# Nanobody substitutions against an ABC transporter domain-containing protein from Pseudomonadota

Target sequence: MRLIARDLAFGYPERPVGRNLNLTVETGEVLCLLGPNGCGKSTLFKTLLGLLSPQGGDVSLGGDALSGLPRAEIARRVAYVPQAQDTAFPYTASDLVLMGRTAHRGVFAAPTRDDRKIAQESLAELGIAELASREVTTLSGGQRQLVLVARAMAQAAPLIVMDEPTASLDFGNQVAVLAEIRKLAARGTGVILSTHDPDQAFAVASRVALMQDGVIVAQGSPPEVLTAARLKAVYGVDVTVERLSGGQTVCVPVYPS

Starting nanobody (VHH): EVQLVESGGGVVQPGGSLRLSCAASGFAVGGAAMYWYRQAAGIERELIASIPVSGRIKYVDSVKGRFTISRDNSENTMYLQMNSLRAEDTGLYYCAAITLFTDPFEPGYWGQGTLVTVSS

Structure prediction before any mutation:
Amino acid sequence: MRLIARDLAFGYPERPVGRNLNLTVETGEVLCLLGPNGCGKSTLFKTLLGLLSPQGGDVSLGGDALSGLPRAEIARRVAYVPQAQDTAFPYTASDLVLMGRTAHRGVFAAPTRDDRKIAQESLAELGIAELASREVTTLSGGQRQLVLVARAMAQAAPLIVMDEPTASLDFGNQVAVLAEIRKLAARGTGVILSTHDPDQAFAVASRVALMQDGVIVAQGSPPEVLTAARLKAVYGVDVTVERLSGGQTVCVPVYPS
Amino acid sequence: EVQLVESGGGVVQPGGSLRLSCAASGFAVGGAAMYWYRQAAGIERELIASIPVSGRIKYVDSVKGRFTISRDNSENTMYLQMNSLRAEDTGLYYCAAITLFTDPFEPGYWGQGTLVTVSS
Repeated sequence: MRLIARDLAFGYPERPVGRNLNLTVETGEVLCLLGPNGCGKSTLFKTLLGLLSPQGGDVSLGGDALSGLPRAEIARRVAYVPQAQDTAFPYTASDLVLMGRTAHRGVFAAPTRDDRKIAQESLAELGIAELASREVTTLSGGQRQLVLVARAMAQAAPLIVMDEPTASLDFGNQVAVLAEIRKLAARGTGVILSTHDPDQAFAVASRVALMQDGVIVAQGSPPEVLTAARLKAVYGVDVTVERLSGGQTVCVPVYPS
Repeated sequence: EVQLVESGGGVVQPGGSLRLSCAASGFAVGGAAMYWYRQAAGIERELIASIPVSGRIKYVDSVKGRFTISRDNSENTMYLQMNSLRAEDTGLYYCAAITLFTDPFEPGYWGQGTLVTVSS
């Protein structure tokens, strides 16, 4: 399964956001989309999911034009993890995760015993099985984000689009989500995620796309793209890029004194 | 394209009944969390009934025992049967949906509404 954006222009009616965008995401790879807040990452993701119509160019999933695919077929091919938000809505975590199974059910079916088992297993894999009966209104932002990741896991689509999946999480939960992304990719799932944290890209990405003002300014492997010069140009901060003795690369900010 | 269209509103006397329909297109009602909201003049829209994907139905206290939410997956339609109507039930009735591709914490699709007037 492959997602291709070709010469894509995207935005809202009478408000263009980005243009001339080319991306490919394949099963088994992790593409990190980096850039400052407001550069168009969320609008791009909604366009890749068919939630917004392209203003130019095209998007395809598995060789089929996105505009010609029914919603149910898109849901079988790509899952979406939005950034968690506060809510007054009276769902349980299990209800929300179970929604992911509707991608594989006919229009007439209640959730099956197998659907409920998969939903439970997805919560358990993230270490949050105890939250299953909790209403999402009682969860922290981090707990809600883990529940959204569990929903995408239960959907079992070959591709996943994740919008800032770690943005509201503490360090431990960020690591848990990143570890799960690594497992998904190792099992053949293709992942595209947005982040503004270069260390997350070093931790999980096979490829990085650096976005500024609605365009991709660099694409490639994390070491090729995430240089101190480019991070300075895009984020306005001085950093050093260091390789640790265990082989992991980190981005260390240089704080003004 | 997602669309929700309500129908079945009208004028009815106190104690009477109406059945509202919400016809959906662009998604399956059985795969969504579906809601009925009510808005009286000058008041915020209020949730009155819900039917989630799991099928556990909830009602607000003011309509319990009088209103019944249901869905017919073969017609891709949600219903609200309203019995023993009261003057305070007057308002604009909306259906709404949370689907897999909307914000999971608020309804992302709304109908235009159907007016119910309960007057003596």

Numbering is sequential along each chain and follows no antibody scheme. All structures here were computed, and each effect reflects a prediction model's assessment of the interface rather than a measurement.

The site combined target helices, carrying D95, M99, L148 and R151, with loops presenting F89, P90, Y91 and V107. In the starting nanobody, CDR1 lay against target F89, Y91 and V107, while CDR2 formed salt bridges with target D95 and E135. CDR3 supplied mostly hydrophobic side chains. Every substitution below was in the nanobody.

## Round 1: G31L/G108A

G31L/G108A was predicted to boost binding over the start and became the current lead. In CDR1, G31 had only grazed target M99 and T102, whereas leucine packed against T102 and V107. Binder F101 also gained contacts with target L49 and Y80. Position 108 in CDR3 made no consistent contact before or after. Added nonpolar surface at 31 is the likelier explanation, but neither substitution was tested alone.

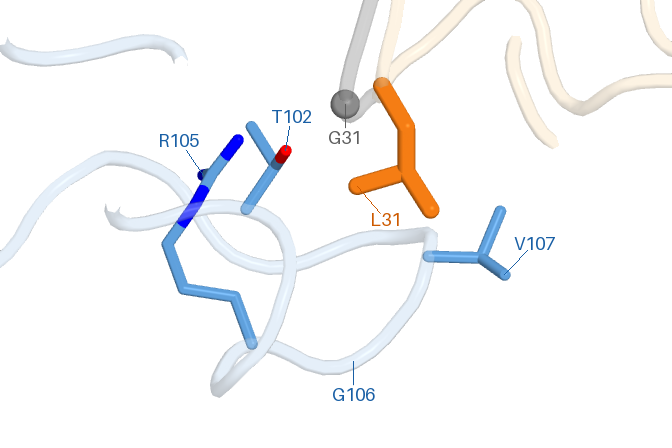
G31L beside target T102, R105 and V107, with the old side chain gray, the new one orange and target residues blue. Here and below, any dashes link polar atoms that lie close in one sampled model; some don't hold up in repeat predictions, and the text doesn't count them.

## Round 2: S54R

With S54R, the modelled interface deteriorated sharply, so the lead was kept. S54 in CDR2 had hydrogen-bonded to target D95, and the arginine variant could not be placed reliably. Arginine can pair with aspartate, but its bulk and the nearby positive charge of target R116 may have outweighed that attraction.

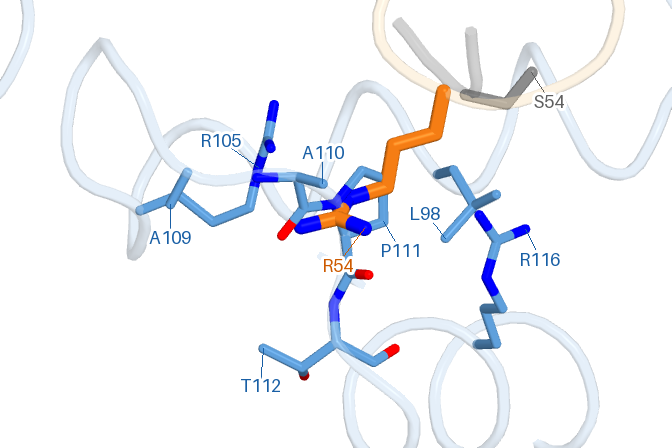
S54R laid onto the earlier design's pose, near target L98, R105, P111 and R116.

## Round 3: G30S

G30S left predicted binding essentially unchanged and was not kept. The CDR1 glycine had brushed target R105 and V107, and serine added a hydrogen bond to the V107 backbone. That bond may only have repaid the cost of displacing water.

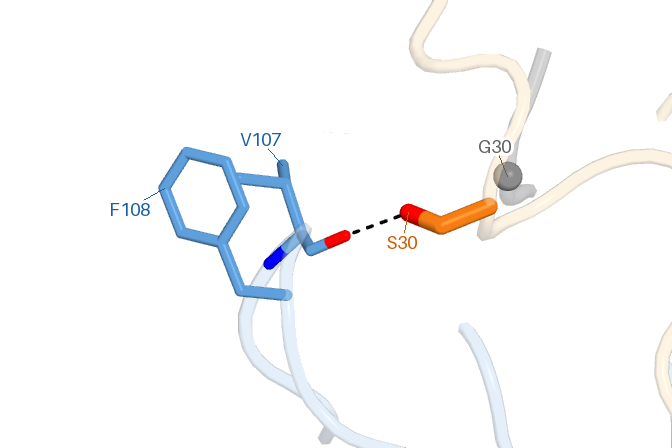
G30S with target V107 and F108.

## Round 4: I98W

I98W was expected to hurt binding badly and was dropped. I98 in CDR3 had sat against target F89, Y91 and M99, but with tryptophan no dependable binding mode emerged. Although the patch was hydrophobic, it probably lacked room for an indole ring.

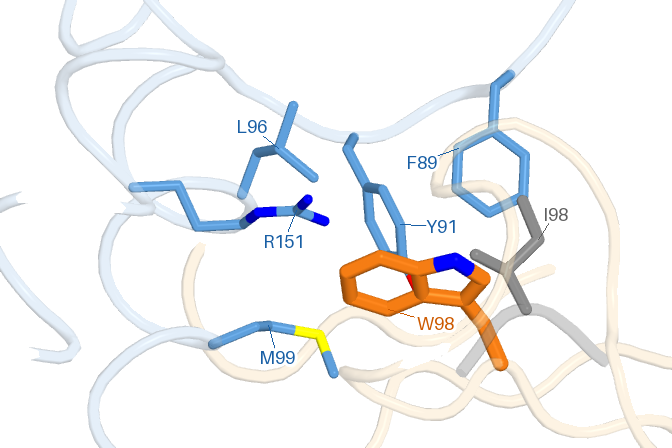
I98W among target F89, Y91, L96 and M99.

## Round 5: L31N/I98T

L31N/I98T was predicted to diminish binding greatly, and the lead stood. Binder L31 had covered target T102 and V107, and I98 had met target F89, Y91 and M99. The variant's placement was uncertain. Both substitutions made packing residues more polar, a plausible cost that could not be assigned to either one.

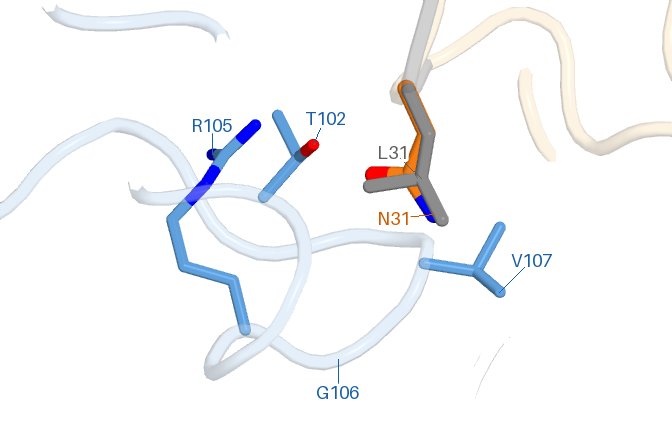
L31N laid onto the earlier design's pose, beside target T102, R105 and V107.

## Round 6: L100S/D103K

The modelled interface deteriorated severely with L100S/D103K, which was discarded. In the lead's CDR3, L100 packed against target M99 and R151 and hydrogen-bonded to R151 through its backbone, while D103 hydrogen-bonded to target Q85. The variant had no trustworthy pose. Lost leucine packing, the charge reversal or both could have been responsible.

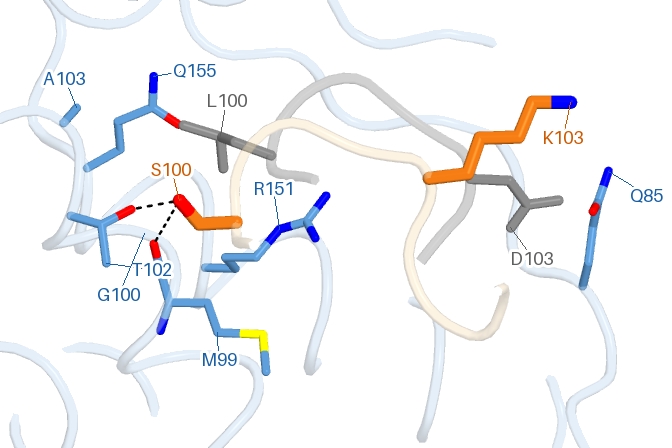
L100S/D103K with target Q85, M99, R151 and Q155.

## Round 7: R56T

R56T was expected to hurt binding and was not carried forward. R56 in CDR2 had formed a salt bridge with target D95, which the shorter, neutral threonine scarcely reached. The bridge apparently mattered more than any repulsion between R56 and nearby target R116.

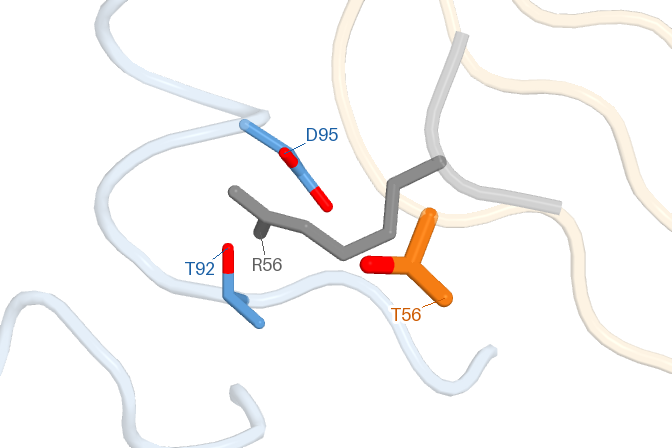
R56T beside target T92 and D95.

## Round 8: T99N/E106N

T99N/E106N was predicted to diminish binding steeply, leaving the lead in place. Both CDR3 residues had made only marginal contact, T99 with target M99 and E106 with target Q85 and F89, yet the variant could not be positioned with confidence. The contacts did not explain this, though altered loop shape is possible.

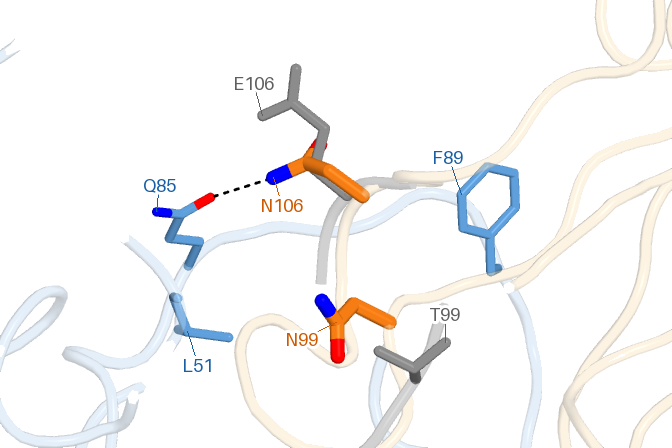
T99N/E106N with target L51, Q85 and F89.

## Round 9: L100K

L100K was expected to hurt binding severely and was rejected. The CDR3 leucine had rested on target M99 and R151, and lysine gave no convincing complex. This single substitution suggested that a positive charge fits poorly between a hydrophobic methionine and an arginine.

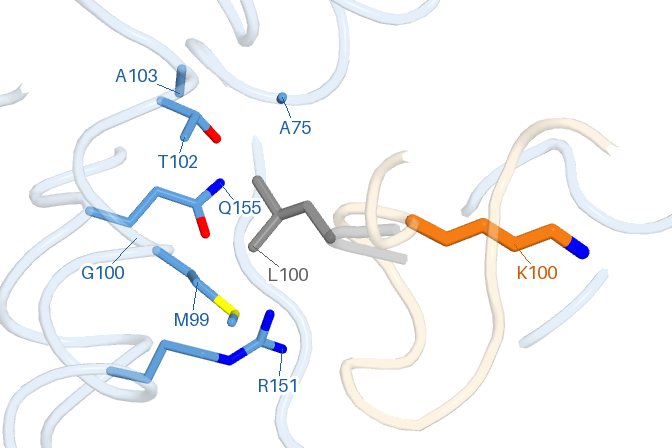
L100K near target M99, A103, R151 and Q155.

## Round 10: P52F

With P52F, the modelled interface improved greatly, and the variant became the current lead. The CDR2 proline had packed on target D95, and phenylalanine extended that contact to P90 and Y91. Binder R56 gained a hydrogen bond to the target P90 backbone, and the backbone of binder G30 gained one to target R105, although binder Y35 lost its packing on Y91. Aromatic rings pack well against proline and tyrosine, which probably contributed.

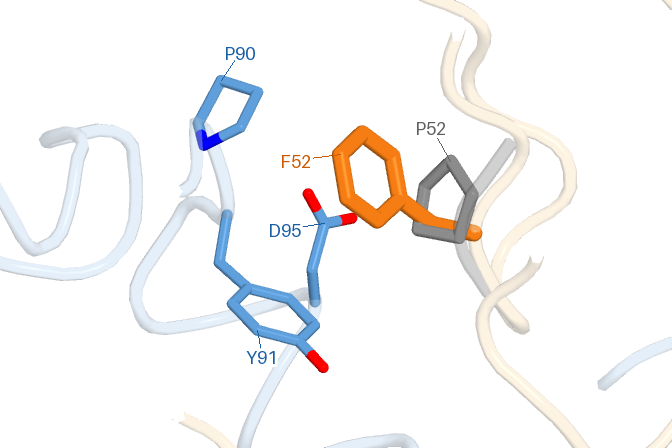
P52F beside target P90, Y91 and D95.

## Round 11: F101L/D103N

F101L/D103N was expected to help binding and took over as the current lead. In CDR3, F101 had contacted target L49, I74, A75, V78 and Y80, of which leucine retained I74 and A75. N103 preserved the hydrogen bond to target Q85 without aspartate's charge, and binder P104 gained packing on target Y91. The smaller side chain or the lost charge may have let the loop settle better, but the two were not separated.

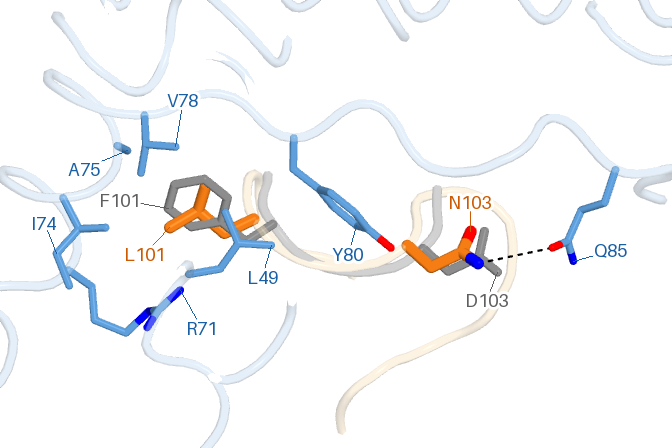
F101L/D103N with target L49, I74, A75, Y80 and Q85.

## Round 12: L100H/E106N

L100H/E106N was predicted to diminish binding sharply and was set aside. Binder L100 had nestled among target M99, G100, A103, R151 and Q155. Histidine instead touched A75 and M99 and hydrogen-bonded to T102, while binder position 106 stayed peripheral. Leaving the leucine's pocket was a plausible cause, but E106N could also have contributed.

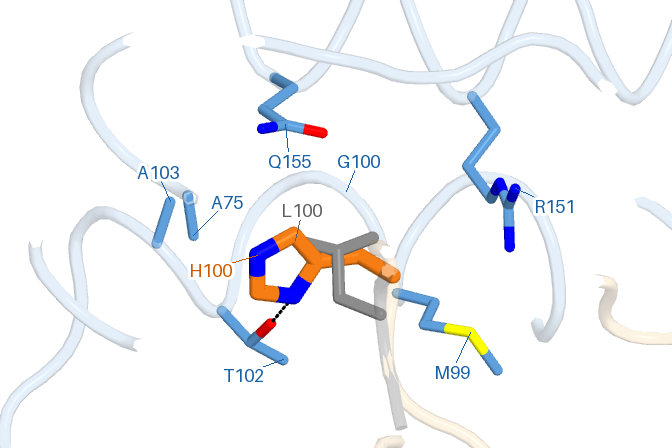
L100H among target A75, M99, T102 and R151.

## Round 13: Y35L/S50V

The modelled interface was about as good with Y35L/S50V, and the lead was retained. In CDR1, leucine kept tyrosine's packing on target F89 but lost its hydrogen bond to Y91. Position 50 in CDR2 still only skimmed target P90, and now F89 too. Binder A33, Y37 and V53 lost packing on target Y91, F89 and M99, respectively. The contacts did not reveal why these losses were tolerated.

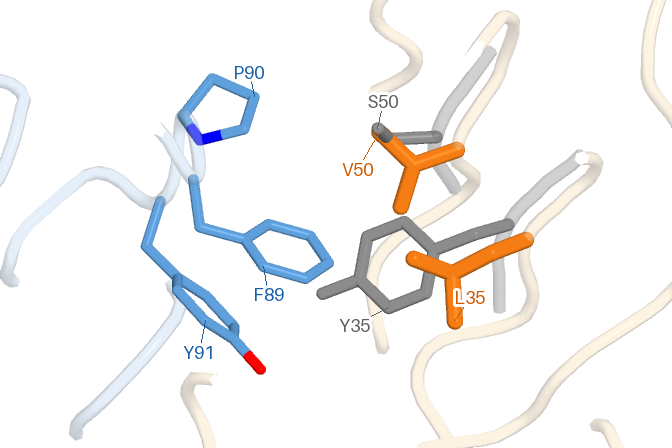
Y35L/S50V beside target F89, P90 and Y91.

## Round 14: I98F/L101F

I98F/L101F made the modelled interface deteriorate heavily and was not adopted. In CDR3, F98 packed on target Y91 and M99, which I98 only grazed in this lead. F101 spread beyond target I74 and A75 to L49, L51, R71, V78 and Y80. However, binder L100 lost target G100 and A103, and binder P104 lost its packing on Y91. The added bulk may have displaced the loop.

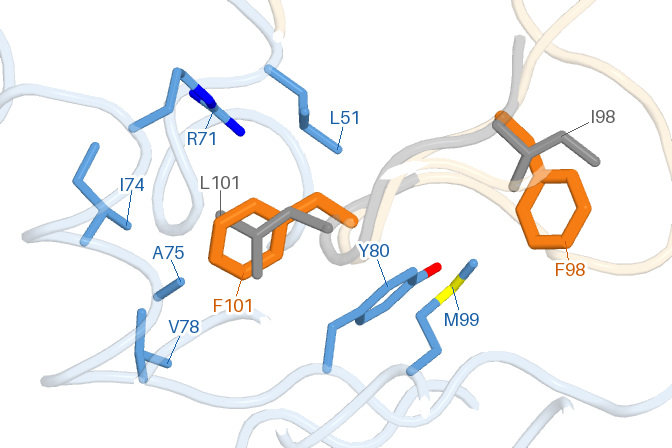
I98F/L101F with target R71, I74, Y80 and M99.

## Round 15: L101D/P107L

L101D/P107L was predicted to diminish binding, so the lead stayed. CDR3 position 101 exchanged packing on target I74 and A75 for contact with L51 and a salt bridge to R71, while position 107 remained on target F89. Binder L47 shifted from target F89 to P90, and binder I98 and N103 gained packing on target Y91 and P82, respectively. Binder P104 lost its backbone hydrogen bond to Y91. The gains perhaps failed to offset losing leucine's hydrophobic contact or proline's rigidity.

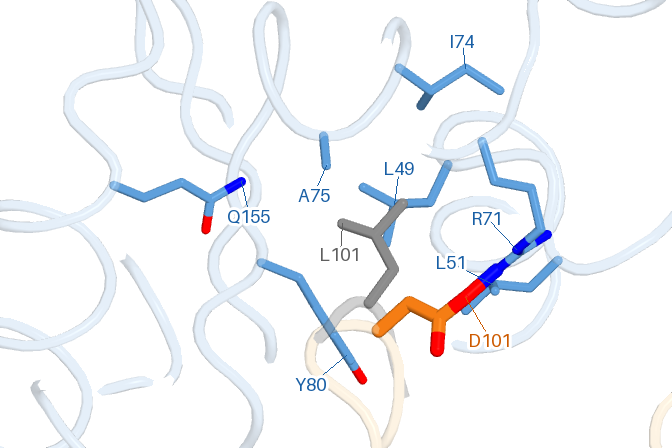
L101D near target L51, R71, I74 and A75.

## The best design: G31L/P52F/F101L/D103N/G108A

The lead from round 11 was the best overall, and its confidently modelled interface was greatly improved over the start.

Final sequence: EVQLVESGGGVVQPGGSLRLSCAASGFAVGLAAMYWYRQAAGIERELIASIFVSGRIKYVDSVKGRFTISRDNSENTMYLQMNSLRAEDTGLYYCAAITLLTNPFEPAYWGQGTLVTVSS

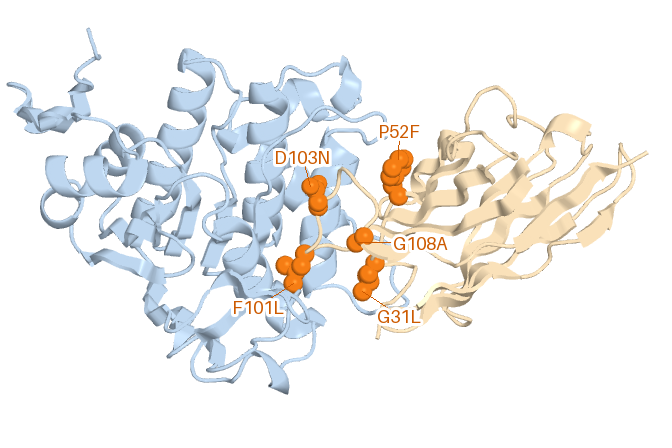
The whole final complex, with the target pale blue, the binder pale orange and side chains that differ from the start as orange spheres.

## What the predictions favored

In CDR2, the predictions favored an aromatic ring at 52 against target P90 and Y91, the clearest gain from a single substitution. Target D95 was better served by a small hydrogen-bonding serine at 54 and a salt-bridging arginine at 56 than by the alternatives tried.

In CDR3, they favored leucine at 100 against target M99 and R151, and a moderately sized hydrophobic residue at 98. Binder L101 on target I74 and A75, N103 beside target Q85, and CDR1 L31 on target T102 and V107 were supported only by paired substitutions. Binder P104 and F105 packed around target L96 and L148, and binder K58 paired with target E135, but these were never varied.

The predictions argued against tryptophan at 98, arginine at 54, lysine at 100 and removing the salt bridge at 56. Paired results also suggested caution with other polar residues at 100 and with changes at 99 and 106. New contacts alone did not reliably improve the modelled interface.